Antibody variants against a DUF3303 domain-containing protein

The site on this DUF3303 domain-containing protein posed a problem of mixed chemistry. Arginines, histidines and hydrophobic side chains lay close together on a surface built largely from strands, and an antibody Fv had to cover them while compensating any polar groups it stripped of water. All structures and outcomes here were computed predictions, and none was measured experimentally.

Target sequence: MTNRIKFIWDFHGPNGKPTAEHHIKHLGEFVEAKNLQNTILGVEQITPNHHIAFLVVDKELMDSLRAILKPNRGQYYEEE

Starting Fv: VH: QITLKESGPTLVKPTQTLTLTCTFSGFSLSTPDVAVSWIRQPPGKALEWLASIQLIDWKDYNPSLKSRLTVTKDTSKNQVVLTMTNMDPVDTATYYCARIYITTLDYWGQGTLVTVSS VL: DIQMTQSPSSLSTSVGDRVTITCRASQDIGMALAWYQQKPGKAPKLLIYDASSLESGVASRFSGSGSGTDFTFTISSLQPEDVATYFCQQYEDLPPTFGQGTKLEIK

Computed backbone of the complex, before any changes:
Amino acid sequence: MTNRIKFIWDFHGPNGKPTAEHHIKHLGEFVEAKNLQNTILGVEQITPNHHIAFLVVDKELMDSLRAILKPNRGQYYEEE
Amino acid sequence: QITLKESGPTLVKPTQTLTLTCTFSGFSLSTPDVAVSWIRQPPGKALEWLASIQLIDWKDYNPSLKSRLTVTKDTSKNQVVLTMTNMDPVDTATYYCARIYITTLDYWGQGTLVTVSS
Amino acid sequence: DIQMTQSPSSLSTSVGDRVTITCRASQDIGMALAWYQQKPGKAPKLLIYDASSLESGVASRFSGSGSGTDFTFTISSLQPEDVATYFCQQYEDLPPTFGQGTKLEIK
Repeated sequence: MTNRIKFIWDFHGPNGKPTAEHHIKHLGEFVEAKNLQNTILGVEQITPNHHIAFLVVDKELMDSLRAILKPNRGQYYEEE
Repeated sequence: QITLKESGPTLVKPTQTLTLTCTFSGFSLSTPDVAVSWIRQPPGKALEWLASIQLIDWKDYNPSLKSRLTVTKDTSKNQVVLTMTNMDPVDTATYYCARIYITTLDYWGQGTLVTVSS
Repeated sequence: DIQMTQSPSSLSTSVGDRVTITCRASQDIGMALAWYQQKPGKAPKLLIYDASSLESGVASRFSGSGSGTDFTFTISSLQPEDVATYFCQQYEDLPPTFGQGTKLEIK
């Protein structure tokens, strides 16, 4: 059972990959500035025309960080 | 196989509150990348997205209707409930629930017509 | 809200003809666009997602193209069962919004 939430930003079209990579840089700056713990950042290709940026955070932070960062969607993060 | 079905009243008077239930099978809200959403279609008009809900209690509402909408879930029953307050004749529409998979609406219920009149 | 404008609003043509429907977004949506088919009295059925990707189980005569603000949906050879209303939908920004539809009929 996981206590972490994966925030997801969806980027569609030919500029999706560079946009997702740029977004991750901003998310990394935010994580450092707020000294957030237990985070995971990344970019993932869903299809050639659909990339995501994601940020994993503790579930307790979901409502506050969602309001600030405005991700498109989220889900429970399944530990590997 | 994935199915969704809308249930609730078909006639509502102006100012009353509409409550609709979506019952689905063949998936659950615990399925990855899934949400359930509500969409309506007034007779002869475009579809209008209303709200969505995920397992993590992540809710989104159409900003133009947000003050009138509430979406809730009962995960154990595979049900999602839409409540819409202060109904008006312009709210007469077919109401659908549908599954969001990742970003698109891949399975839809048959819809239920809700008429708002005196 | 992002407005989606379809053209034409209705179309009547013959079996075997090529059908083209356009959809224009009021602002850049990249490729975050889907096409749906809705037969009378039925719920919409997803045909195309991400502007050009064919949904599983959908006939290959259906296709989509475009990015940014201008999108095209094509039926390469119209079949009798394709009589329906077709809608585009953007999912780039909240709320997702739909075109007003194109009613397709057979002469």

Residues are numbered sequentially along each chain, not by an antibody scheme. Each step was made from, and compared with, the best design so far, called the baseline.

The first step combined light-chain p.Met31Asn, p.Asp50Leu and p.Tyr91Thr, and the Fv was predicted to bind worse. In CDR-L1, Met31 had rested against target Gly13, Pro14 and Asn49, whereas asparagine only grazed target His12. Leucine in CDR-L2 replaced a hydrogen bond to that histidine with nonpolar contact, and threonine in CDR-L3 lost the tyrosine's packing against it. The hold on this region seemed to loosen, though no single mutation could be blamed.

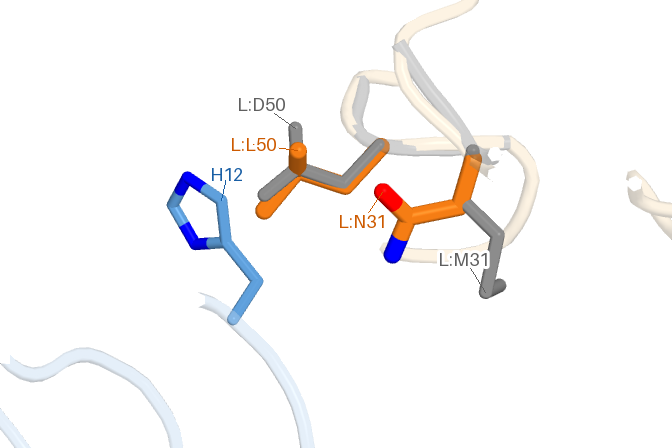
Light-chain p.Met31Asn and p.Asp50Leu near target His12, with the old binder laid onto the new pose, old side chains gray, new ones orange and target residues blue. Throughout, dashed lines are the polar contacts of just the one model drawn; the discussion ignores those that don't recur across predictions.

With heavy-chain p.Asp33Thr and p.Asp60Thr and light-chain p.Ala32Thr, the complex was expected to form less readily. Asp33 in CDR-H1 and Asp60 in CDR-H2 had made salt bridges to target Arg73 and Arg66 respectively, and neutral threonines could keep neither. Light-chain residue 32 still lay against target His12, so the lost charge pairs were a plausible cause.

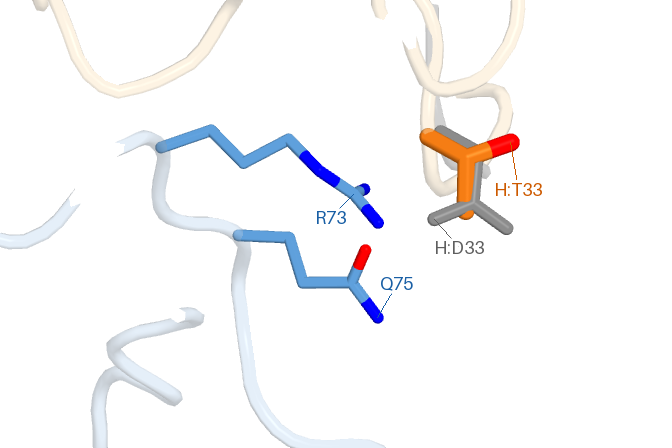
Heavy-chain p.Asp33Thr with target Arg73 and Gln75.

The Fv bearing heavy-chain p.Asp33Gly alone was predicted to engage the target about as tightly as the baseline did. The salt bridge to target Arg73 disappeared, but the backbone hydrogen bond to target Gln75 survived. That bridge therefore looked dispensable here, which pointed to heavy-chain Asp60 as the likelier costly loss in the previous step.

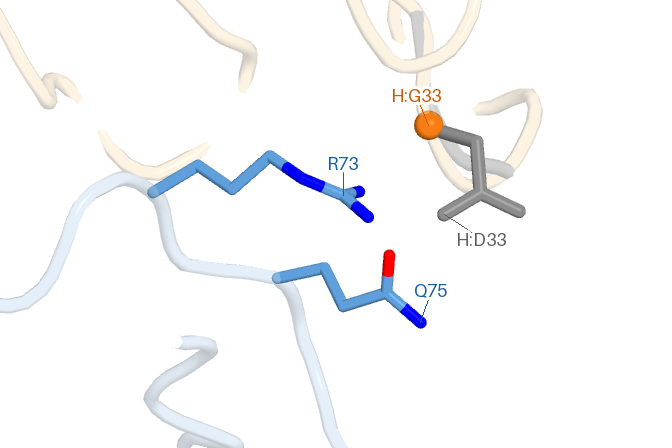
Heavy-chain p.Asp33Gly beside target Arg73 and Gln75.

Light-chain p.Asp50Asn destabilized the modelled complex. Aspartate had hydrogen-bonded to target His12, while asparagine only brushed target His12, Thr47 and Asn49. Since the two side chains are nearly the same size, the charged carboxylate was probably the better partner for the histidine ring.

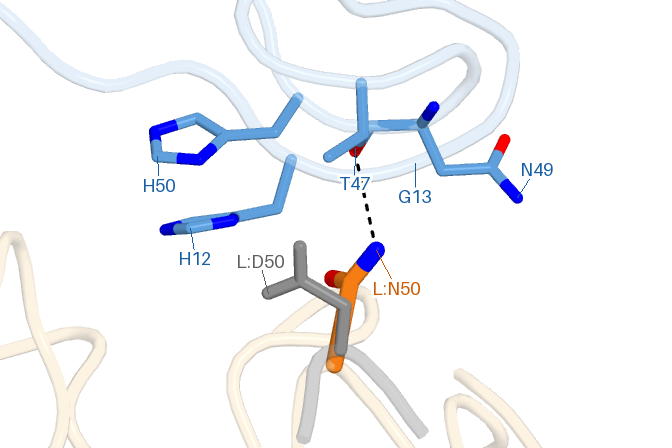
Light-chain p.Asp50Asn among target His12, Gly13, Thr47, Asn49 and His50.

When light-chain p.Ala32Val was made, the Fv was predicted to bind about equally well. Like alanine, valine sat against target His12, although light-chain Tyr91 lost its contact there and light-chain Met31 lost target Gly13 and Asn49. The extra bulk may simply have displaced packing that its neighbours had supplied.

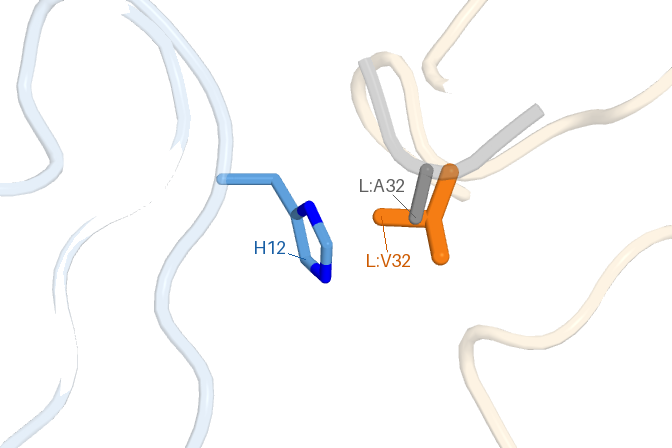
Light-chain p.Ala32Val next to target His12.

After light-chain p.Asp50Asn and p.Tyr91Val together, the complex was expected to form less readily. Asparagine touched target His12 without the former hydrogen bond, and valine, much shorter than tyrosine, found no lasting contact. Because p.Asp50Asn had been unfavorable alone, the valine's share remained uncertain.

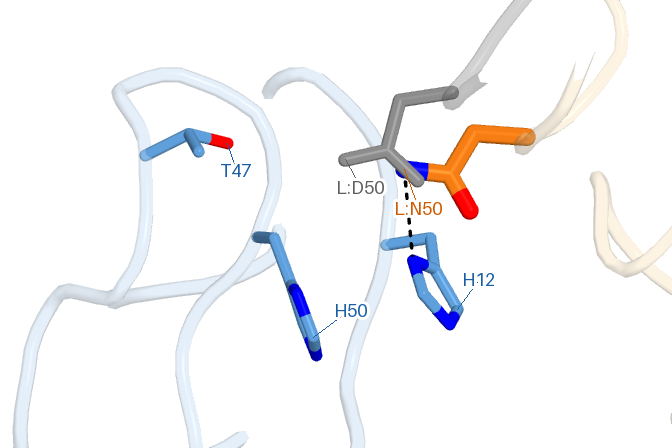
Light-chain p.Asp50Asn with target His12, Thr47 and His50.

The variant carrying heavy-chain p.Trp58Gln and p.Ile102Gln and light-chain p.Tyr91Gln was predicted to engage far less tightly than the baseline. Trp58 in CDR-H2 had covered target Phe7, Arg66, Pro71, Arg73 and Gly74. Ile102 in CDR-H3 had skimmed target Ile46, His50 and Arg73, and Tyr91 had met target His12. The variant could not be placed reliably, so its contacts were unknown. Swapping three largely nonpolar side chains for amides, especially the broad indole, presumably removed too much packing surface.

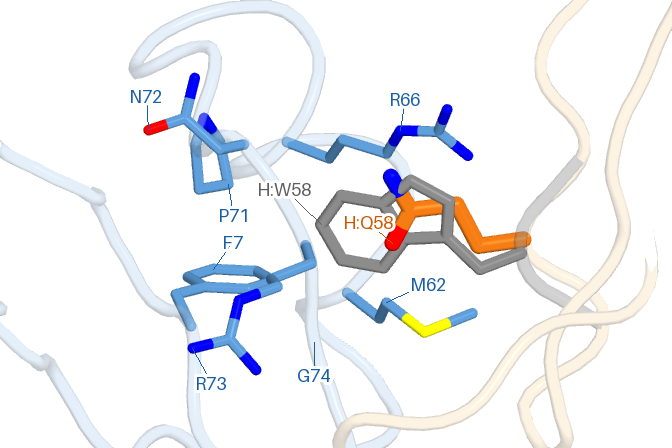
Heavy-chain p.Trp58Gln, laid onto the earlier design's pose, with target Phe7, Arg66, Pro71, Arg73 and Gly74.

Heavy-chain p.Ile102Trp with light-chain p.Tyr91Arg and p.Glu92Gln destabilized the predicted complex. Tryptophan reached further than isoleucine, settling against target Ile46, His50, Ile52 and Arg73. Arginine, however, lost the tyrosine's contact with target His12, and residue 92 shifted its faint touch from that histidine to target Asn72. Added packing in one place did not ensure a better design overall.

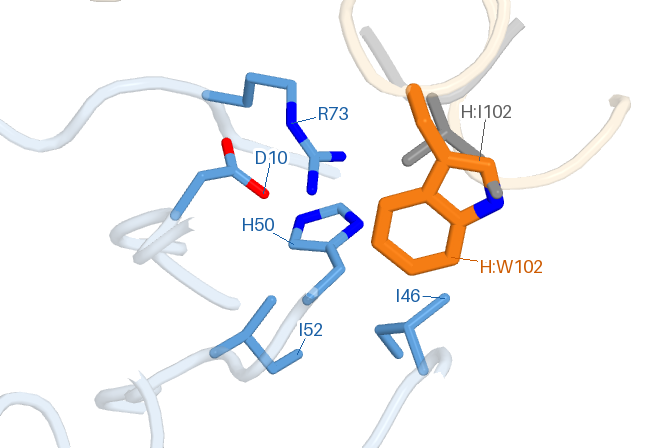
Heavy-chain p.Ile102Trp among target Asp10, Ile46, His50, Ile52 and Arg73.

With light-chain p.Glu92Ser, the Fv was predicted to bind about as well as before. This CDR-L3 glutamate had scarcely reached target His12, and serine made no persistent contact, as would be expected of a peripheral position.

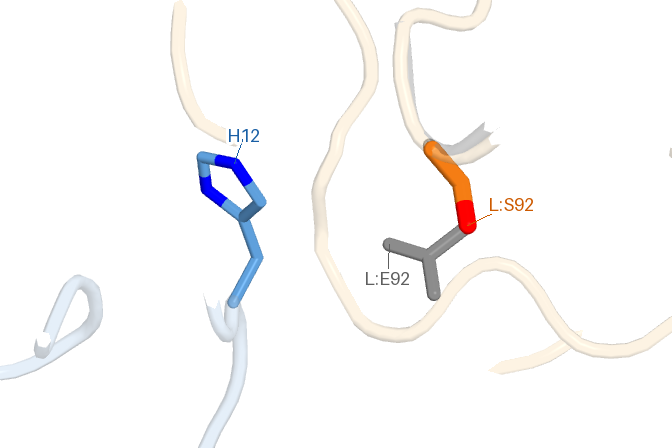
Light-chain p.Glu92Ser and target His12.

When the Fv underwent heavy-chain p.Gln54Lys and p.Ile102Trp, its complex was expected to form far less readily. Gln54 in CDR-H2 had lain at the edge of target Arg73 and Gly74, and Ile102 had also been near that arginine. No dependable pose emerged to explain the result. Lysine might have been repelled by the arginine, but tryptophan, never tried alone, could also have contributed.

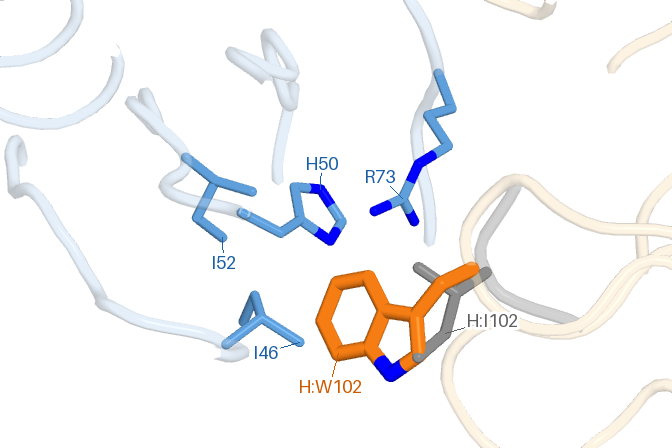
Heavy-chain p.Ile102Trp with target Ile46, His50, Ile52 and Arg73.

The Fv bearing heavy-chain p.Pro32Thr, p.Trp58Tyr and p.Ile102Arg was modelled as engaging about as tightly as the baseline. Tyrosine lost target Phe7 and Gly74 but kept Arg66, Pro71 and Arg73, adding a hydrogen bond to the Pro71 backbone. The new arginine lay along target Ile46 and Arg73, while residue 32 stayed marginal. Another aromatic ring thus seemed tolerable at position 58, at least in this company. The starting design remained the baseline.

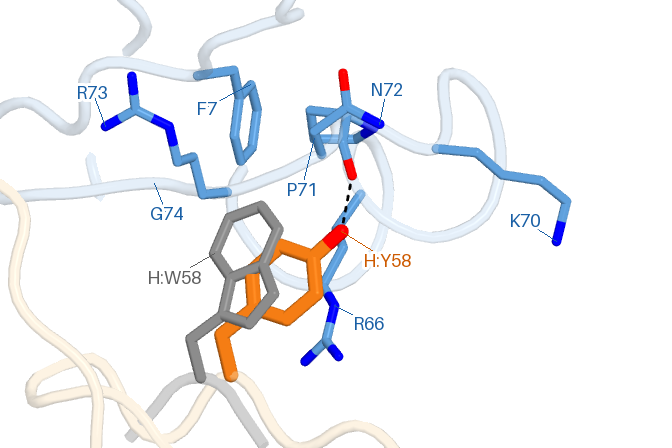
Heavy-chain p.Trp58Tyr near target Phe7, Arg66, Pro71, Arg73 and Gly74.

Heavy-chain p.Asp33Glu with light-chain p.Ser53Asp stabilized the modelled complex. Glutamate retained the salt bridge to target Arg73 but not the backbone hydrogen bond to target Gln75. In CDR-L2, where Ser53 had lacked a regular partner, aspartate hydrogen-bonded to target Asn49. A carboxylate suits an amide donor, which may explain the gain, although neither mutation was isolated. Both were carried forward.

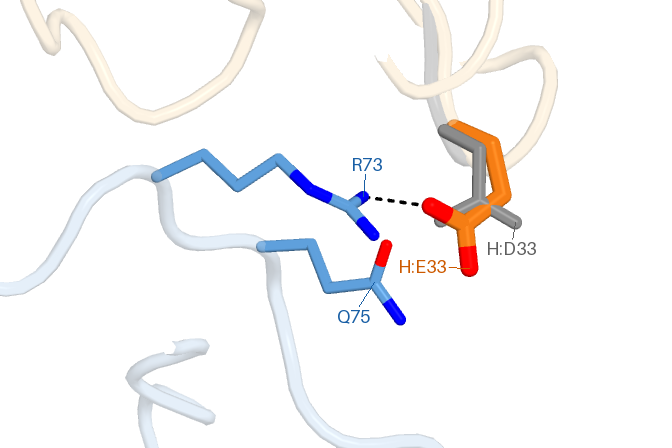
Heavy-chain p.Asp33Glu with target Arg73 and Gln75.

When heavy-chain p.Gln54Asn was made, the Fv was predicted to bind far better. Glutamine had only grazed target Arg73 and Gly74, whereas asparagine hydrogen-bonded to the Gly74 backbone. Removing one methylene apparently placed the amide where the strand could meet it. Elsewhere, heavy-chain Ile56 lost contact with that glycine, heavy-chain Trp58 gained target Met62, and light-chain Met31 formed a backbone-to-backbone hydrogen bond with target His12. This variant became the baseline.

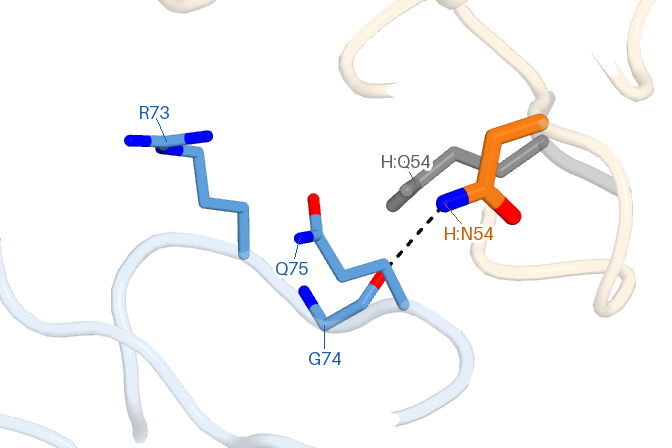
Heavy-chain p.Gln54Asn beside target Arg73, Gly74 and Gln75.

With heavy-chain p.Glu33Tyr, the complex was expected to form less readily. In the baseline, glutamate had paired with target Arg73 and hydrogen-bonded to target Gln75, while tyrosine merely leaned on Gln75. Target His12 also lost its contact with heavy-chain Thr103 and its backbone bond to light-chain Met31. Since glycine had earlier been tolerated here, the ring's bulk may have mattered more than the missing charge.

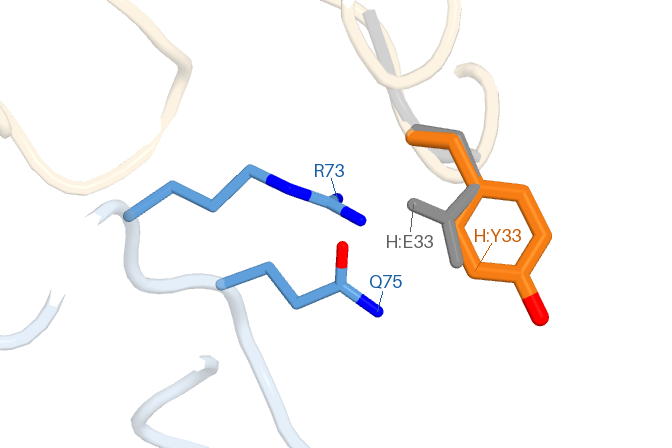
Heavy-chain p.Glu33Tyr near target Arg73 and Gln75.

The Fv bearing heavy-chain p.Glu33Asp and p.Ile102Leu and light-chain p.Met31Gly was predicted to engage more tightly than the baseline. Aspartate kept the glutamate's interactions and restored the backbone hydrogen bond to target Gln75. Leucine, branching further from the backbone, nestled against target Ile46 and His50, which isoleucine had only skimmed. Glycine gave up the methionine's packing but preserved its backbone bond to target His12, and light-chain Ser52 and Asp53 made hydrogen bonds to target Asn49 that the baseline lacked. The light chain may have settled closer, but the credit could not be divided, and all three mutations were kept.

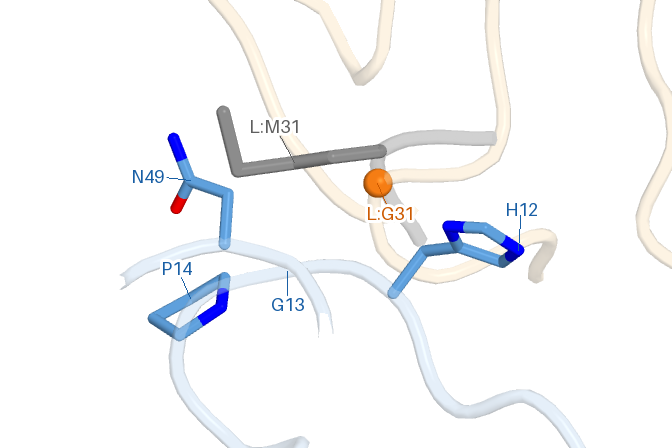
Light-chain p.Met31Gly with target His12, Gly13, Pro14 and Asn49.

That variant was the best overall and was predicted to bind far better than the start. It carried heavy-chain p.Gln54Asn and p.Ile102Leu and light-chain p.Met31Gly and p.Ser53Asp, with heavy-chain position 33 back at aspartate.

Final Fv: VH: QITLKESGPTLVKPTQTLTLTCTFSGFSLSTPDVAVSWIRQPPGKALEWLASINLIDWKDYNPSLKSRLTVTKDTSKNQVVLTMTNMDPVDTATYYCARIYLTTLDYWGQGTLVTVSS VL: DIQMTQSPSSLSTSVGDRVTITCRASQDIGGALAWYQQKPGKAPKLLIYDASDLESGVASRFSGSGSGTDFTFTISSLQPEDVATYFCQQYEDLPPTFGQGTKLEIK

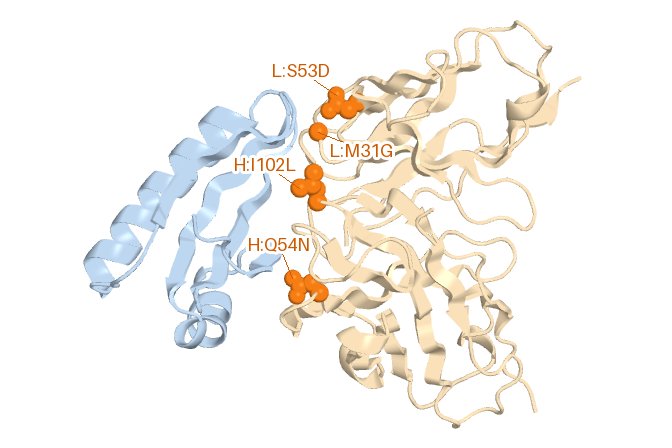
The whole final complex, with the target pale blue, the binder pale orange and side chains that differ from the start as orange spheres.

The predictions favored a heavy chain whose CDR-H2 combined broad packing with well-placed polar groups. Leu55 and Ile56 covered the surface around target Tyr76, an aromatic ring at 58 lay against target Arg66, Pro71 and Arg73, and Asp60 paired with target Arg66. Asparagine at 54, bonded to the target Gly74 backbone, was the only gain traced to a single mutation. The best design also had aspartate at heavy-chain 33, facing target Arg73, and leucine at heavy-chain 102, against target Ile46 and His50.

On the light chain, the predictions favored Asp50 and Tyr91 around target His12 and hydrogen-bonding side chains at 52 and 53 for target Asn49, while glycine sufficed at 31. They argued against asparagine at light-chain 50 and tyrosine at heavy-chain 33. On the weaker evidence of combined mutations, they also disfavored lysine at heavy-chain 54, loss of the acid at heavy-chain 60, and loss of the aromatic rings at heavy-chain 58 and light-chain 91.